# Shaping a nanobody against an Imm1 family immunity protein

The target is an Imm1 family immunity protein from Polymorphospora, and the sequence used here may be a single domain of it. The binding site consists mainly of strands and loops, where aromatic side chains lie among polar and acidic ones.

Target sequence: MKFAVQWGRNAAVPVATVEELDTVLDHITDERRPQMVNLFNPDHGDPWDEQRILQIGLGNPDRSFAYLDPDQVWAVDPTLEPASEPIWFNYGGTPTEYSTARTRIHPATARQAARDFLTTDGQRPGHIDWQPMTGQV

Starting nanobody: QVQLVESGGGLVQAGGSLRLSCAASGITSRRIDIGWYRQAPGKERELVAGIIVSTGITYYADSVKGRFTISRDNAKNTVYLQMNSLKPEDTAVYYCAATSIRSAKPEYWGQGTQVTVSS

A model of the two together, with the target as the first chain:
Amino acid sequence: MKFAVQWGRNAAVPVATVEELDTVLDHITDERRPQMVNLFNPDHGDPWDEQRILQIGLGNPDRSFAYLDPDQVWAVDPTLEPASEPIWFNYGGTPTEYSTARTRIHPATARQAARDFLTTDGQRPGHIDWQPMTGQV
Amino acid sequence: QVQLVESGGGLVQAGGSLRLSCAASGITSRRIDIGWYRQAPGKERELVAGIIVSTGITYYADSVKGRFTISRDNAKNTVYLQMNSLKPEDTAVYYCAATSIRSAKPEYWGQGTQVTVSS
Repeated sequence: MKFAVQWGRNAAVPVATVEELDTVLDHITDERRPQMVNLFNPDHGDPWDEQRILQIGLGNPDRSFAYLDPDQVWAVDPTLEPASEPIWFNYGGTPTEYSTARTRIHPATARQAARDFLTTDGQRPGHIDWQPMTGQV
Repeated sequence: QVQLVESGGGLVQAGGSLRLSCAASGITSRRIDIGWYRQAPGKERELVAGIIVSTGITYYADSVKGRFTISRDNAKNTVYLQMNSLKPEDTAVYYCAATSIRSAKPEYWGQGTQVTVSS
């Protein structure tokens, strides 16, 4: 099982175990700039069409997101009200605002979604509410 | 097979506006970023603005925030860059580019369109 973690303008970093994944995600969080992070298996499917990608937010202390493509669904914690204003994460090195509807999980939930995605070899993480949210909401 | 064709460049006075268009063909995936980059003489190519097709999220370089707006017409498969309050520093060749959702760098580029802002 071989996955890759990509953020900012960095080349993707291979990870094979939850321990390796957590080590990389800890390093990204320690950079003290909120980041969008891609997690994917580079050997699964065509990157332009078929490859499932999990994107998560890291580095905001209170709120995060998790998004699955091509599923086009966002994780939602129904007990967590939307934030009062949009939250930004660096997307490929560029500060990018994410809507309050899409940032409705705690950081620990995003981390667990990443672990589950790796351990299931790229299946949709279970025990999370996933909701379709197309366009900017 | 991906082709990106820019249009809408030209000469404009400072404070003026221009709208660039990027017509995309051969793109079969909704899993792309389409972005505008620019290169001034003697400088490296830099990001101006981007749109993530799958989510609709847009992002901007600090130097253009509040002045430039990127948008997409889904029906026409065309991305626009509205450039307002133009400055001489915005003078550059503007390129449209396509990047896969998980990639760090654009994989396809247009030929570019010249924008010249006179003082």

Numbering runs sequentially along each chain and follows no antibody scheme. All structures and binding effects are computed rather than measured, so they may be mistaken. Each variant is made from, and compared with, the best design so far, called the current lead.

## 1. T99W

T99, in the binder's CDR3 loop, only grazes target W48. The predicted result of T99W is a neutral change, and the starting design remains the current lead.

Tryptophan also just brushes target W48, while binder E107 loses its packing there. The larger side chain appears to fit without finding useful new surface.

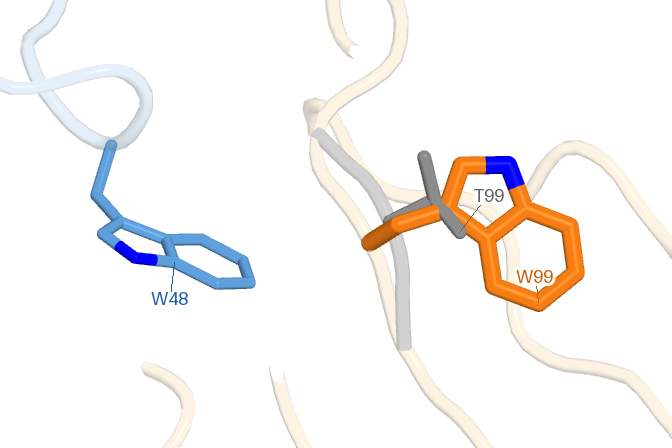
T99W beside target W48, with the old side chain in gray, the new one in orange and target residues in blue. In every panel, a dashed line is a polar contact in that particular model; only those that persist from model to model count as bonds in the text.

## 2. D33N

Binder D33, in CDR1, packs against target Y91 and hydrogen-bonds to it. The computed effect of D33N on binding is neutral, so the mutation is not kept.

Asparagine makes both contacts too, which suggests that they do not depend on a negative charge.

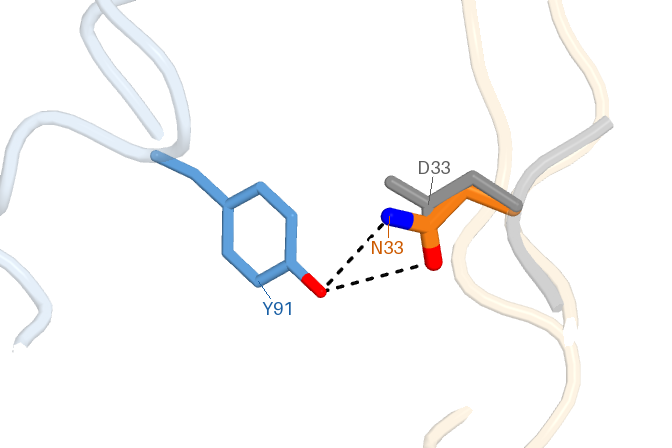
D33N beside target Y91.

## 3. I52A

Binder I52, in CDR2, also rests against target Y91. In the I52A variant, the modelled interaction is strengthened, and this becomes the current lead.

Alanine scarcely reaches target Y91, and binder R31 loses its packing against target I53. These contacts do not explain the gain, though removing a bulky side chain may relieve crowding.

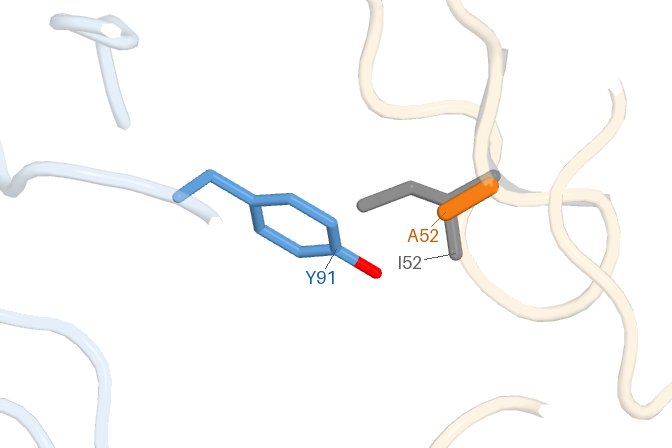
I52A beside target Y91.

## 4. I101G

In CDR3, binder I101 lies against target I53 and D69. With I101G, the binder is predicted to underperform the current lead, so isoleucine stays.

Glycine gives up both contacts and only skims target Q6 and N38. Binder R31 regains target I53, but this probably cannot offset the lost hydrophobic packing and a looser loop.

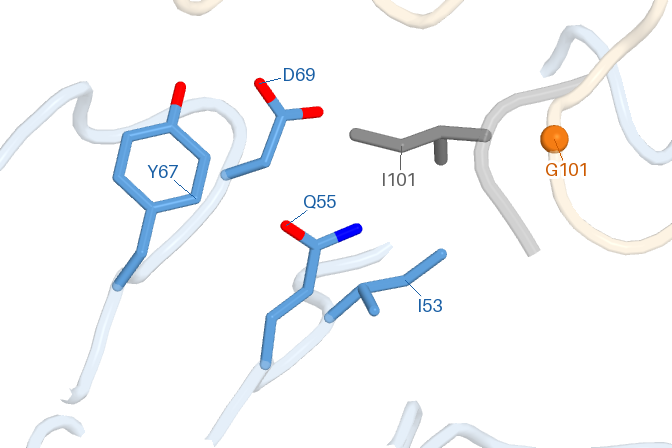
I101G with target I53, Q55, Y67 and D69.

## 5. Y59S

Binder Y59, in CDR2, spans target Y91, T94 and T96. Modelled in complex with the target, the Y59S variant seems a weaker binder and is set aside.

Serine keeps the two threonines but loses target Y91, and several CDR3 contacts disappear despite gains elsewhere. The broad aromatic ring likely covers this strand surface in a way that a small polar group cannot.

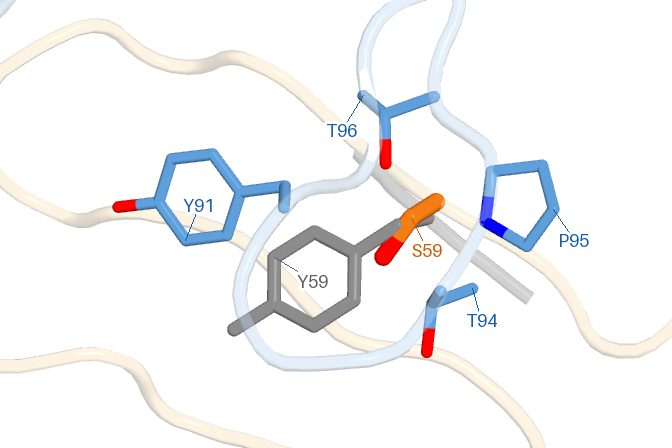
Y59S with target Y91, T94, P95 and T96.

## 6. R31Y

Binder R31, in CDR1, forms a salt bridge with target D69, hydrogen-bonds to the backbone of target P47 and Q51, and packs among nearby residues. For R31Y, the model expects binding to fall sharply, and the current lead stands.

Tyrosine makes only glancing contact with target W48, and the nanobody docks differently. A rigid ring apparently cannot reproduce the polar network that helps position the binder.

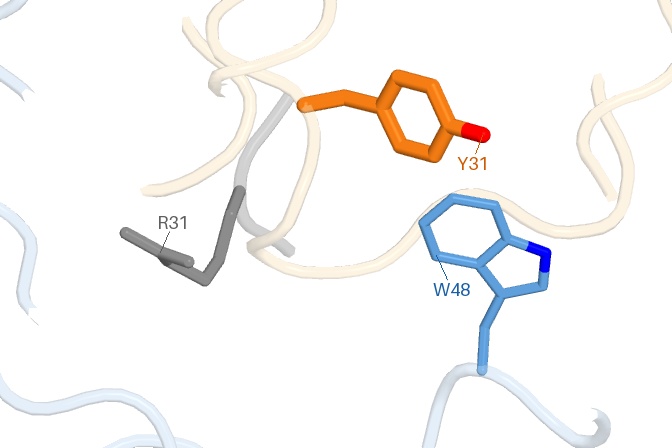
R31Y near target W48, with the old binder superimposed on the new pose.

## 7. A104F

Binder A104, in CDR3, touches target R9. The prediction for A104F is an improvement, and it joins I52A in the current lead.

Phenylalanine packs instead against target M36, Y91 and G92, and binder R102 gains a hydrogen bond to the backbone of target H44. The ring probably helps by burying a largely nonpolar patch beyond alanine's reach.

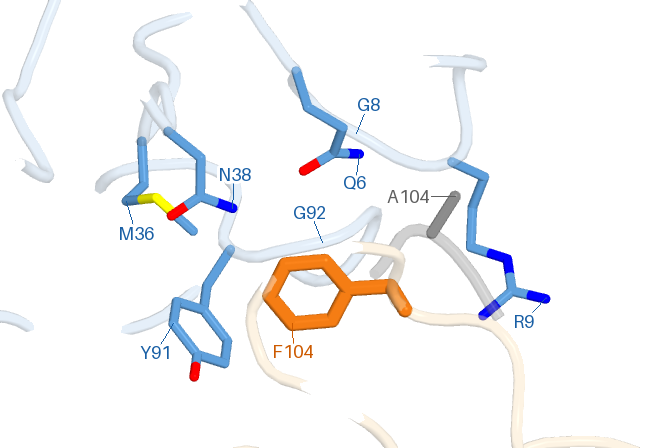
A104F with target residues including R9, M36, Y91 and G92.

## 8. K105G

Binder K105, in CDR3, has no lasting contact with the target. The predicted effect of K105G on binding is negative, so lysine is retained.

Glycine makes no lasting contact either, but its neighbours suffer: binder S100, I101 and F104 lose packing against target P47, I53 and M36, respectively. Added backbone flexibility may unsettle the loop that presents them.

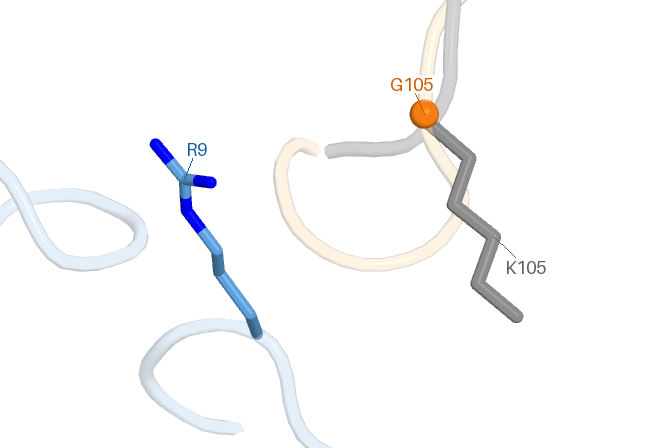
K105G with target R9.

## 9. P106A

The next CDR3 residue, binder P106, likewise makes no persistent target contact. In the P106A variant, the computed interaction is preserved, and the current lead is unchanged.

Alanine also stays off the target, and only the packing of binder S100 against target P47 is lost. The loop does not seem to need proline's rigidity here.

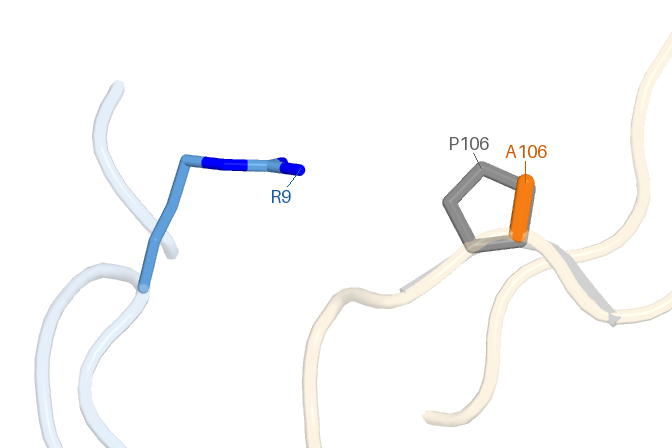
P106A with target R9.

## 10. T99D

Binder T99 still sits in CDR3 at the edge of target W48. With T99D, the binder is expected to underperform the current lead, and the mutation is dropped.

Aspartate finds no stable partner, and contacts shift elsewhere, including loss of the salt bridge between binder R31 and target D69. Since tryptophan is tolerated, charge is a likelier cause than size: the target loop around W48 carries the acidic D46, D49 and E50.

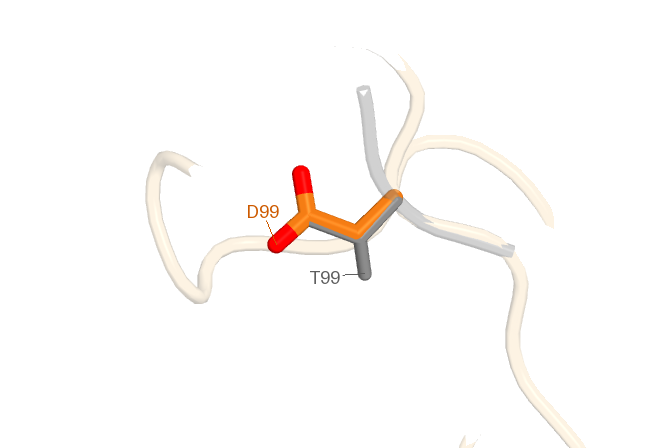
T99D, with the old binder superimposed on the new pose and no target residue near enough to draw.

## 11. R30H

In the current lead, binder R30 of CDR1 lightly touches target E50. The modelled R30H variant seems no different as a binder and is not carried forward.

Histidine hydrogen-bonds to target D69 and packs against target P70 and Q72, while binder S100 loses target P47. Additional contacts thus need not mean stronger predicted binding.

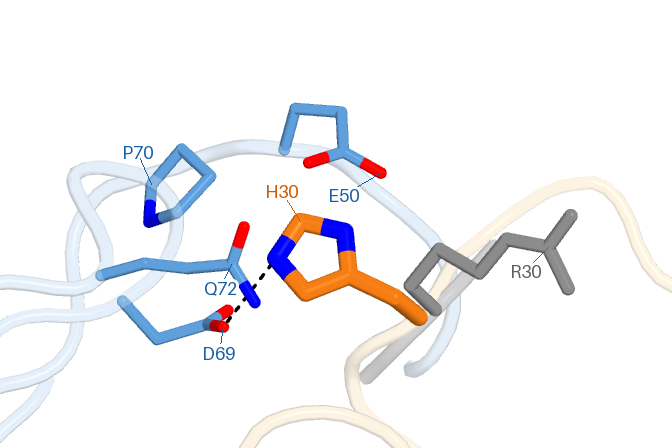
R30H with target E50, D69, P70 and Q72.

## 12. A52V

Binder A52, in CDR2, lies just within reach of target Y91. For A52V, the model expects binding to hold, and alanine stays.

Valine restores packing against target Y91, while binder S100 and R102 lose contacts with target P47 and H44. The position seems to accept small or modest side chains, with isoleucine perhaps exceeding the available room.

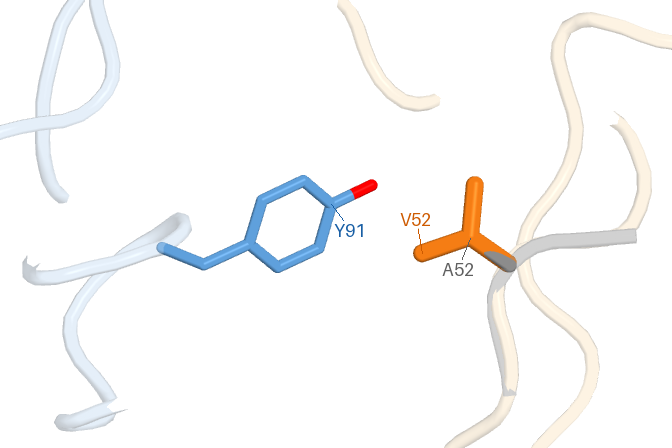
A52V beside target Y91.

## 13. K105V

Binder K105 in CDR3 remains without a regular target partner. K105V is predicted to be a neutral change, leaving the current lead in place.

Valine makes no lasting contact, and the rest of the interface is undisturbed. Lysine's charge therefore looks dispensable, which supports flexibility as the explanation for the glycine result.

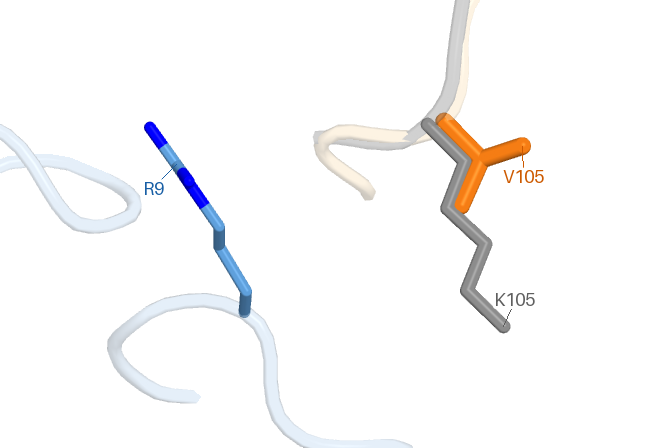
K105V with target R9.

## 14. R31Q

Binder R31 in CDR1 now hydrogen-bonds to the backbone of target D49, E50 and Q51, alongside its salt bridge with target D69. The computed effect of R31Q on binding is positive, and the mutation enters the current lead.

Glutamine hydrogen-bonds to target D69 and the Q51 backbone, and packs against target E50, I53 and D69. Binder R30, S54 and R102 also gain hydrogen bonds. Taken with the tyrosine result, this suggests that a flexible hydrogen-bond donor matters more here than positive charge.

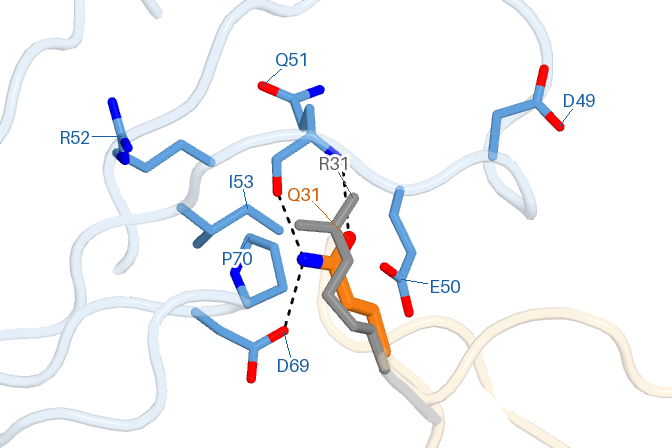
R31Q with target residues including E50, Q51, I53 and D69.

## 15. I57Y

Binder I57, in CDR2, leans on target Y98. In the I57Y variant, the predicted interaction is greatly weakened, so isoleucine is kept.

Tyrosine contacts target W74, T96, Y98 and R102 and hydrogen-bonds to that arginine, while binder Y59 loses target T96. The ring may crowd its neighbour, but the contacts alone do not explain so large a setback.

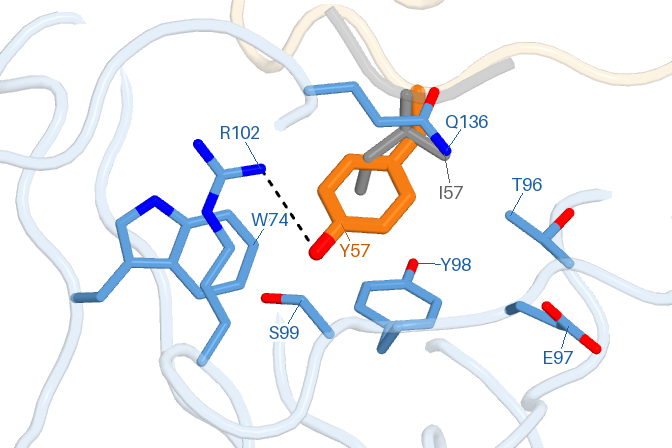
I57Y with target residues including W74, T96, Y98 and R102.

## What the target wants from a binder

The best design combines R31Q, I52A and A104F. It is predicted to bind far better than the starting nanobody, and its interface is modelled with confidence.

Final nanobody: QVQLVESGGGLVQAGGSLRLSCAASGITSRQIDIGWYRQAPGKERELVAGIAVSTGITYYADSVKGRFTISRDNAKNTVYLQMNSLKPEDTAVYYCAATSIRSFKPEYWGQGTQVTVSS

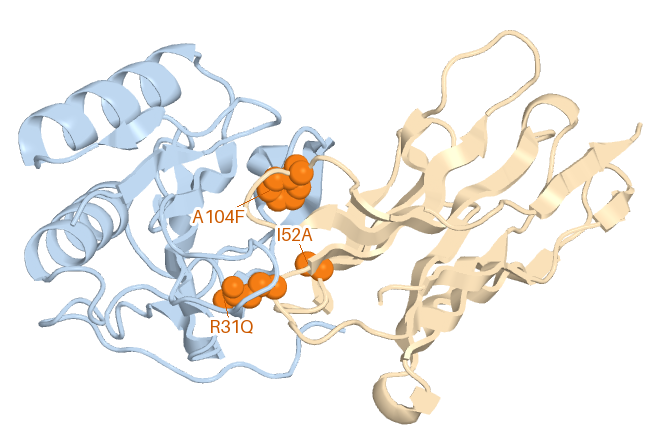
The final complex, with the target in pale blue, the binder in pale orange and the side chains changed by R31Q, I52A and A104F as orange spheres.

The predictions favor a flexible polar side chain at binder position 31, with glutamine the best tried, to engage target Q51 and D69. They also favor substantial packing groups: phenylalanine at 104 against target M36 and Y91, tyrosine at 59 across target Y91, T94 and T96, and isoleucine at 101 against target I53. Next to target Y91, binder position 52 suits alanine or valine, and 33 accepts aspartate or asparagine. Binder I32, A98, E107 and Y108 surround target W48 in the model, although no variant tests them.

The substitutions tried at binder positions 30 and 106 make little predicted difference. The predictions argue against tyrosine at 31 or 57 above all, and also against serine at 59, aspartate at 99, and glycine at 101 or 105.